Target, the sulfurtransferase complex subunit TusB from Denitrificimonas caeni: MTTLHILNAAAAQSTQLQSCLRFLSAEDAILLCGEAVQALRAQSLAAQQLLACEQTYALYALEEDVLARGIDATAMPVTLVDYPAFVALTLTYTRVNSWT

Starting minibinder: SNNISIETLRIILEILRREVEKKVPEEVSKEVKELFKRLAKKVKKVEDKKEMLKMIIDVLEDLVKEYPELKEVEEEVKELEKNN

Predicted structure:
């Protein structure tokens, strides 16, 4: 069983990101959208938390939201996805959970 | 079936609204926003995820009649319904 964890608010710098990372299972993924994409800014606390996680997971972010905020995510192990790829991700994972 | 939470559906609905607004004339953007606000209220009252997705698809089917560019968007949501 694999889970896609969706984070969509600036709460990515809050306990919700920490809780999500704490409860990741192997082969899970995180998708950042909305204000949660701010976690991709290099040197942010959230970026450090994403990189420091010992659990293996895939990291995605909605491309539209990253571009709209002028975020340079090249230092992060993130795959940018558009809307069709986002839909495909929700079909790939057995479970889809959001952290709002 | 797929374990999409109601909170996840709200995120999906918001992203879907943005995709619809891109594919319709700008002058109808306000009407699309109001339509999706009403849809979000209805979706909150439903506990069956398949029924929620069917309500979303019904709205998209109506929009496709006027804006055929939305057909691809409709088909993607139908795939979600098949898997829930």

The target site combines a nonpolar patch (L62, Y83, P84, F86, V87, L91), an acidic edge (E64, D65) and a strand (R95, V96, S98). The binder's first helix lies across it, and its fourth reaches L91. All structures and binding effects here are computed predictions, not measurements. Edits are always to the binder, and each mutant is compared with the parent, the best design so far.

Q: What do K49→R, V77→M and L80→V do?

A: Computed binding goes up, and this mutant becomes the parent. R49 makes no steady contact, M77 only grazes target Y83, and V80 trades packing on target L91 for light touches. The gain may arise elsewhere: binder S5 now pairs with the backbone of target V96, and binder L16 and V73 pack on Y83.

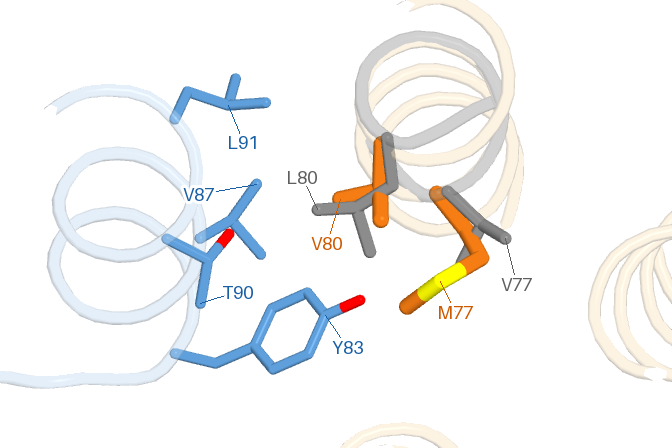
L80→V and V77→M near target Y83, V87, T90 and L91, with old side chains gray, new ones orange and target residues blue. Only one of the repeated predictions is pictured each time, with dashes for its possible hydrogen bonds; the text follows the consensus of the predictions, so the two can differ.

Q: What about I4→R, I11→T, E76→F and M77→E?

A: Computed binding goes far down, with no reliable pose. In the parent, I4 packs on target V96, I11 on I6 and N8, and E76 on Y83, P84 and V87. Making the isoleucine positions charged or polar plausibly spoils their packing, but no edit can be blamed alone.

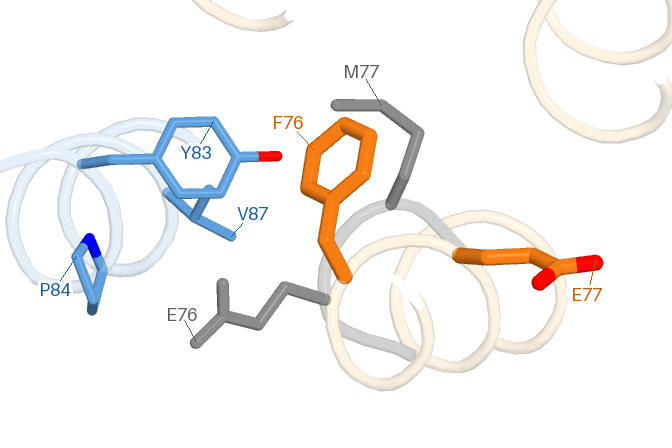
E76→F and M77→E laid onto the parent's pose, near target Y83, P84 and V87.

Q: How do I12→L, I15→Y and R18→F fare in the first helix?

A: They send computed binding down. L12 still packs on target F86. Y15 gains hydrogen bonds to target D65 and the G34 backbone but leaves F86, while F18 cannot keep arginine's salt bridge to D65. The new bonds apparently do not repay these losses.

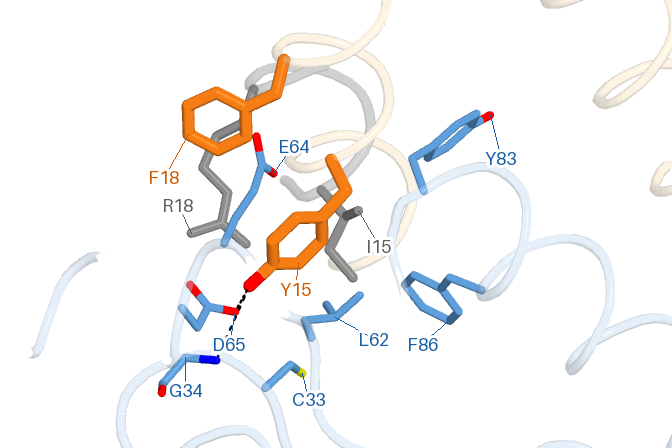
I15→Y and R18→F with target C33, L62, E64, D65, Y83 and F86.

Q: What follows from N2→S and E19→V?

A: Down goes computed binding. S2 keeps the hydrogen bond to the target's T90 backbone, and V19 still packs on Y83, though binder V73 leaves that ring. Valine may suit the nearby acidic edge poorly, but the contacts explain little.

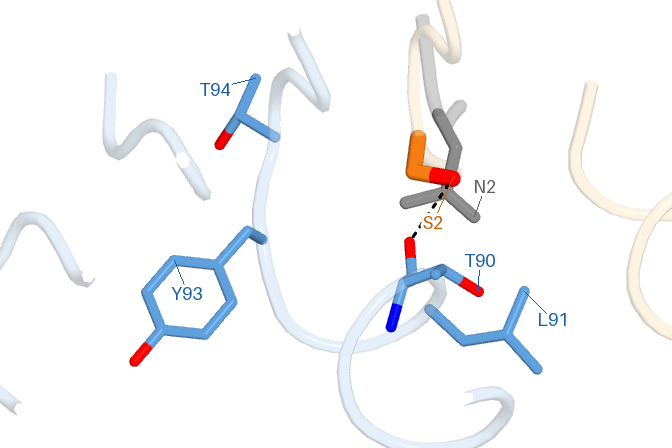
N2→S near target T90, L91, Y93 and T94.

Q: And E69→Q with V73→L?

A: Computed binding holds about level, so the parent stays. Position 69 has no steady contact either way, and leucine packs on target Y83 as valine does. Binder L16 and E76 come off Y83, and R18 stops packing on E64, at no evident cost.

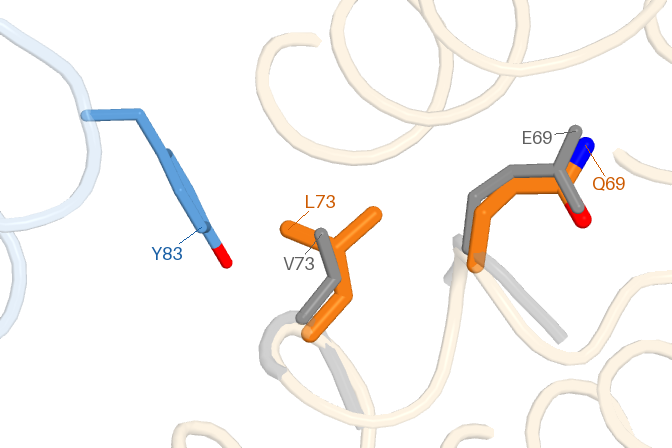
V73→L and E69→Q, with target Y83.

Q: What if E69→Q comes with M52→F?

A: Computed binding goes up, and both edits are kept. Neither position steadily touches the target, and binder L16, V73 and E76 lose packing on Y83, so contacts do not explain the gain. Phenylalanine might firm up the binder's own fold.

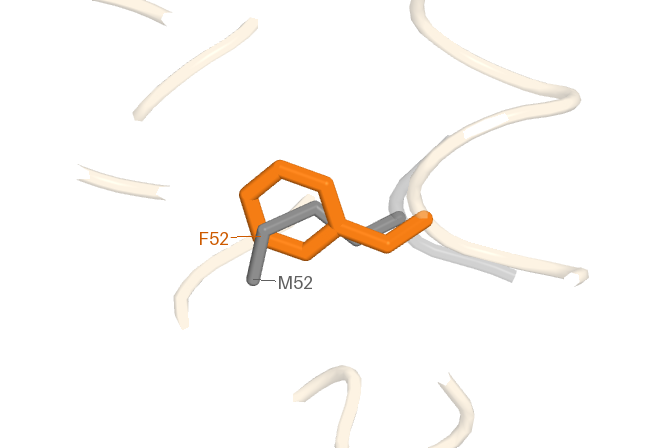
M52→F, with no target residue close enough to draw.

Q: What comes of E7→K and E76→Y?

A: Computed binding goes sharply down. K7 only brushes target S98 and T100. Y76 adds Y83 to the glutamate's packing on P84 and V87, while binder I15 loses Y83. The bulky ring may disturb how the first helix sits, though the charge reversal at 7 could also matter.

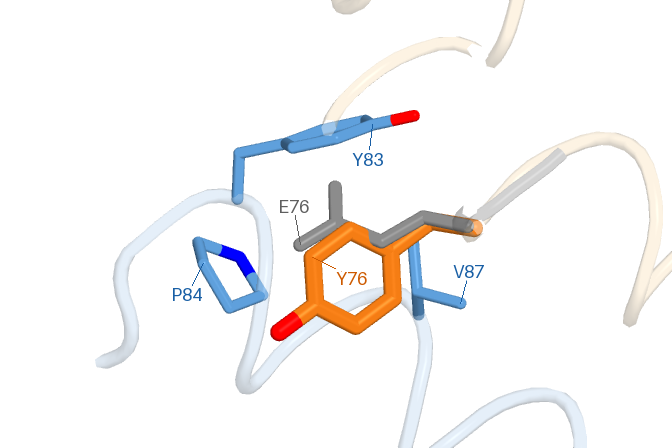
E76→Y beside target Y83, P84 and V87.

Q: How does V73→L do alongside E74→L?

A: The pair takes computed binding up and enters the parent. Where valine grazes target Y83, L73 packs on P84; L74 makes no steady contact. Binder I12 gains packing and a backbone hydrogen bond with Y83, while the N-terminal loop loses hydrogen bonds to T90, T94 and V96. Better seating on the nonpolar patch may outweigh them.

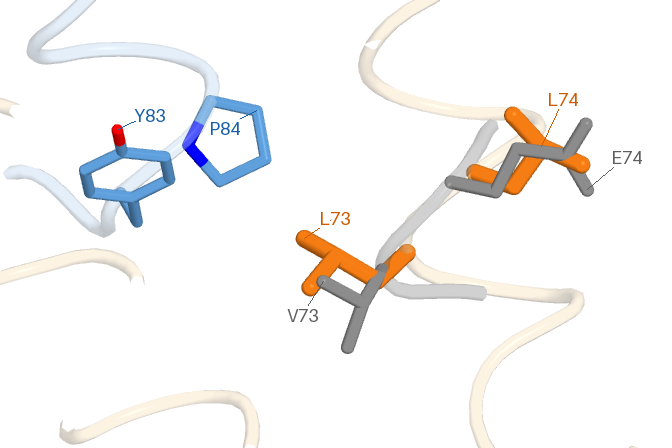
V73→L and E74→L near target Y83 and P84, with the old binder laid onto the new pose.

Q: What happens with L73→K and V80→D?

A: Computed binding goes a long way down, and no dependable pose emerges. In the parent, both positions pack on target P84, and V80 also on A88. Charges here probably give up water without adequate partners in return.

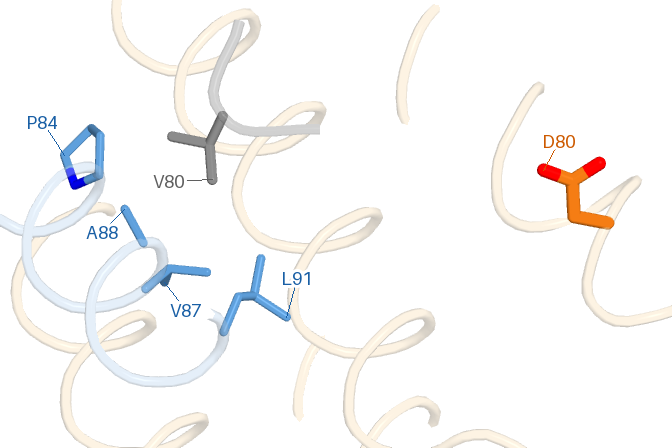
V80→D laid onto the parent's pose, near target P84, V87, A88 and L91.

Q: What is the effect of N2→D, K22→R and L73→R?

A: Computed binding goes down. D2 barely reaches target T94. R22 and the unchanged R18 form salt bridges to E64, and R73 forms one to D82 while still packing on P84. However, binder T8 loses packing on S98, and E19 on Y83. Exposed salt bridges often add little and may not cover such losses.

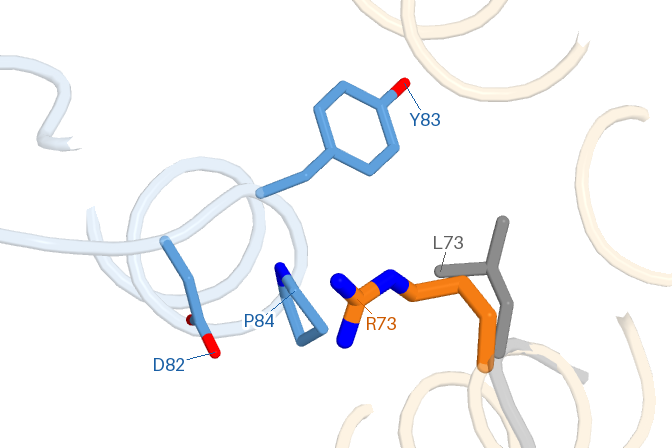
L73→R with target D82, Y83 and P84.

Q: Where do I4→L, E7→Y and E76→M lead?

A: To a steep step down in computed binding. L4 adds target T90 to its V96 contact, and Y7 skims S98 and T100. M76 removes a like charge near D82 and packs on Y83 as well as P84. Yet the pose shifts, and binder N3 loses its hold on R95 and V96. Local gains seem to come at the expense of overall fit.

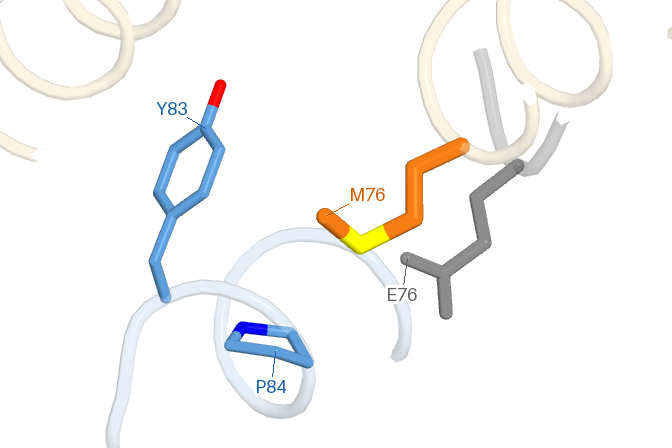
E76→M near target Y83 and P84, with the old binder laid onto the new pose.

Q: What do I15→V and L53→Q bring?

A: They bring computed binding down. The shorter V15 keeps target L62, Y83 and F86 but misses C33. Q53, like leucine, just touches V87 and L91. Binder R49, which in the parent now bonds to the Y93 and T94 backbone, moves to T90 and L91. Looser packing or those lost bonds could be responsible.

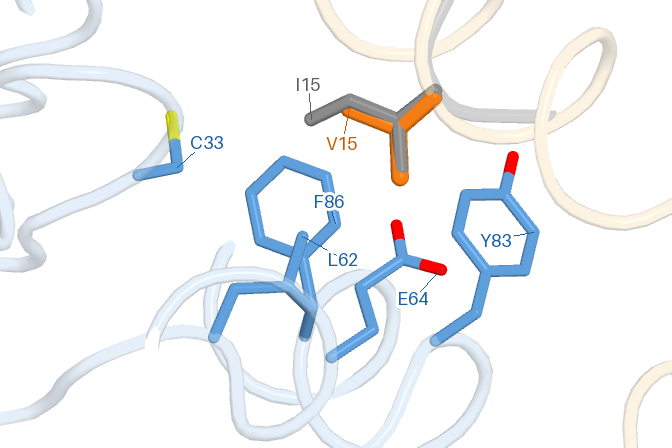
I15→V with target C33, L62, E64, Y83 and F86.

Q: What about L16→F and N84→V?

A: Computed binding is essentially unchanged, and neither edit is kept. F16 packs on target Y83 and V84 on L91, as their predecessors do. Binder R18 gains a salt bridge to E64 while N3 leaves the strand, perhaps an even trade.

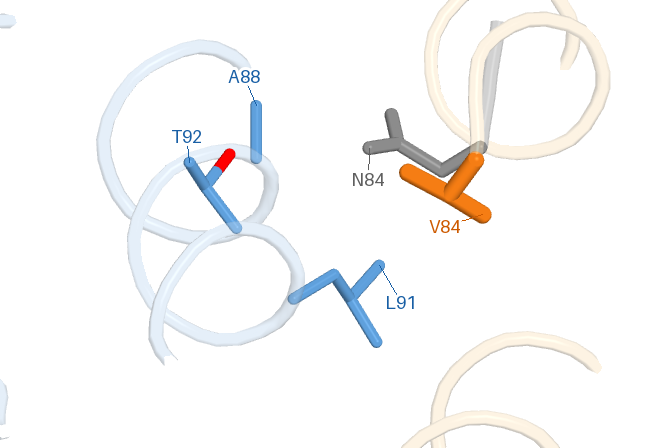
N84→V near target A88, L91 and T92.

Q: How do L9→A, E19→Q, V43→T and E81→Y fare?

A: Up goes computed binding, and all are carried forward. Only position 19 steadily touches the target: glutamine keeps the Y83 packing and replaces a like charge near E64 with a hydrogen bond. Binder R18 also bridges to E64, I11 packs on I6 and L53 on V87, while N3 and I4 release the strand. Relieved repulsion is a plausible cause, though not isolated.

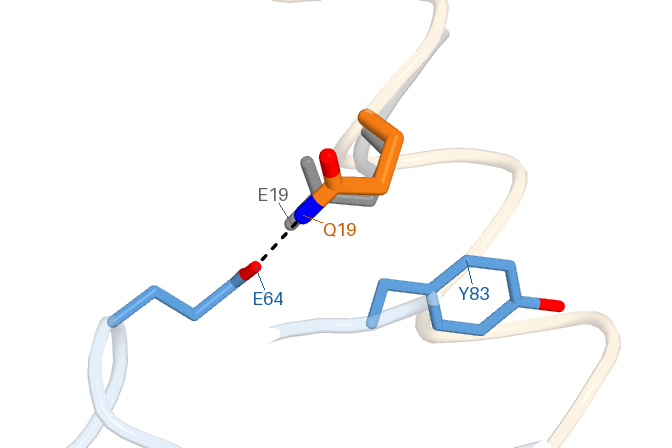
E19→Q with target E64 and Y83.

Q: What results from R49→Y and I56→V?

A: Computed binding goes down heavily. Arginine hydrogen-bonds to the backbone of target T90, Y93 and T94; tyrosine bonds only to T90 and packs on T90 and L91. V56 loses a faint touch on Y83. Binder T8's bond to S98 and the salt bridges to E64 also vanish, suggesting that R49 helps position the whole binder.

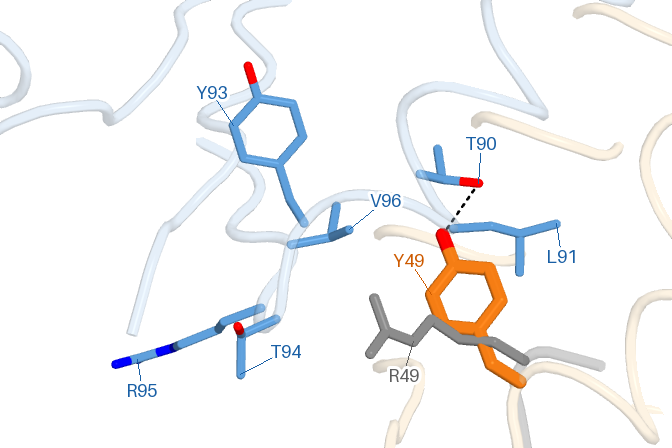
R49→Y near target T90, L91, Y93, T94, R95 and V96.

Q: What do E26→K and D62→E change?

A: Computed binding stays about the same, and so does the parent. Neither position has a steady target contact before or after, which fits their apparent tolerance.

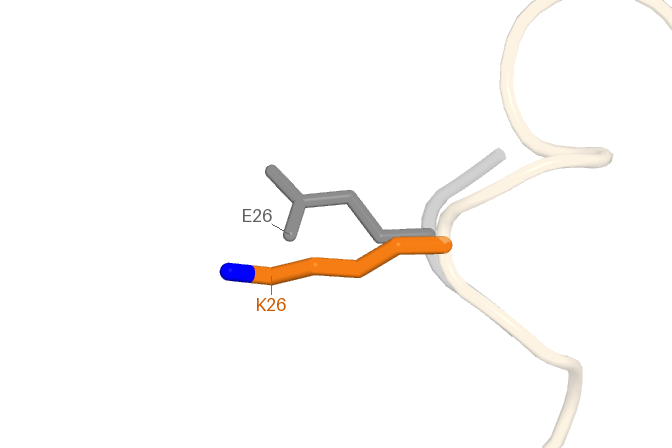
E26→K, with no target residue close enough to draw.

The best design, predicted to bind far better than the start through a confidently modelled interface, carries L9→A, E19→Q, V43→T, K49→R, M52→F, E69→Q, V73→L, E74→L, V77→M, L80→V and E81→Y.

Its sequence: SNNISIETARIILEILRRQVEKKVPEEVSKEVKELFKRLAKKTKKVEDRKEFLKMIIDVLEDLVKEYPQLKELLEEMKEVYKNN

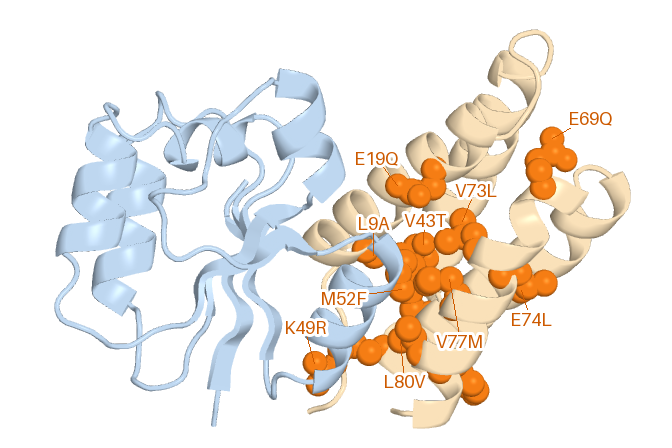
The final complex, target pale blue and binder pale orange, with side chains that differ from the start as orange spheres.

The predictions favor aliphatic side chains on the target's nonpolar surface: binder I11 on I6, I12, I15 and L16 around Y83 and F86, and L53, M77 and V80 around P84 and V87. Isoleucine appears to be the right size at 15. At the acidic edge they favor positive R18 and K22 with neutral, polar Q19. Binder T8 supplies a hydrogen bond to S98, and R49 offers its several donors to the backbone of T90, Y93 and T94.

They disfavor charges at binder 73 and 80, aromatic replacements at 15, 18 and 49, and large nonpolar side chains at 76. Each was tried only alongside other edits, so these cautions remain inferences.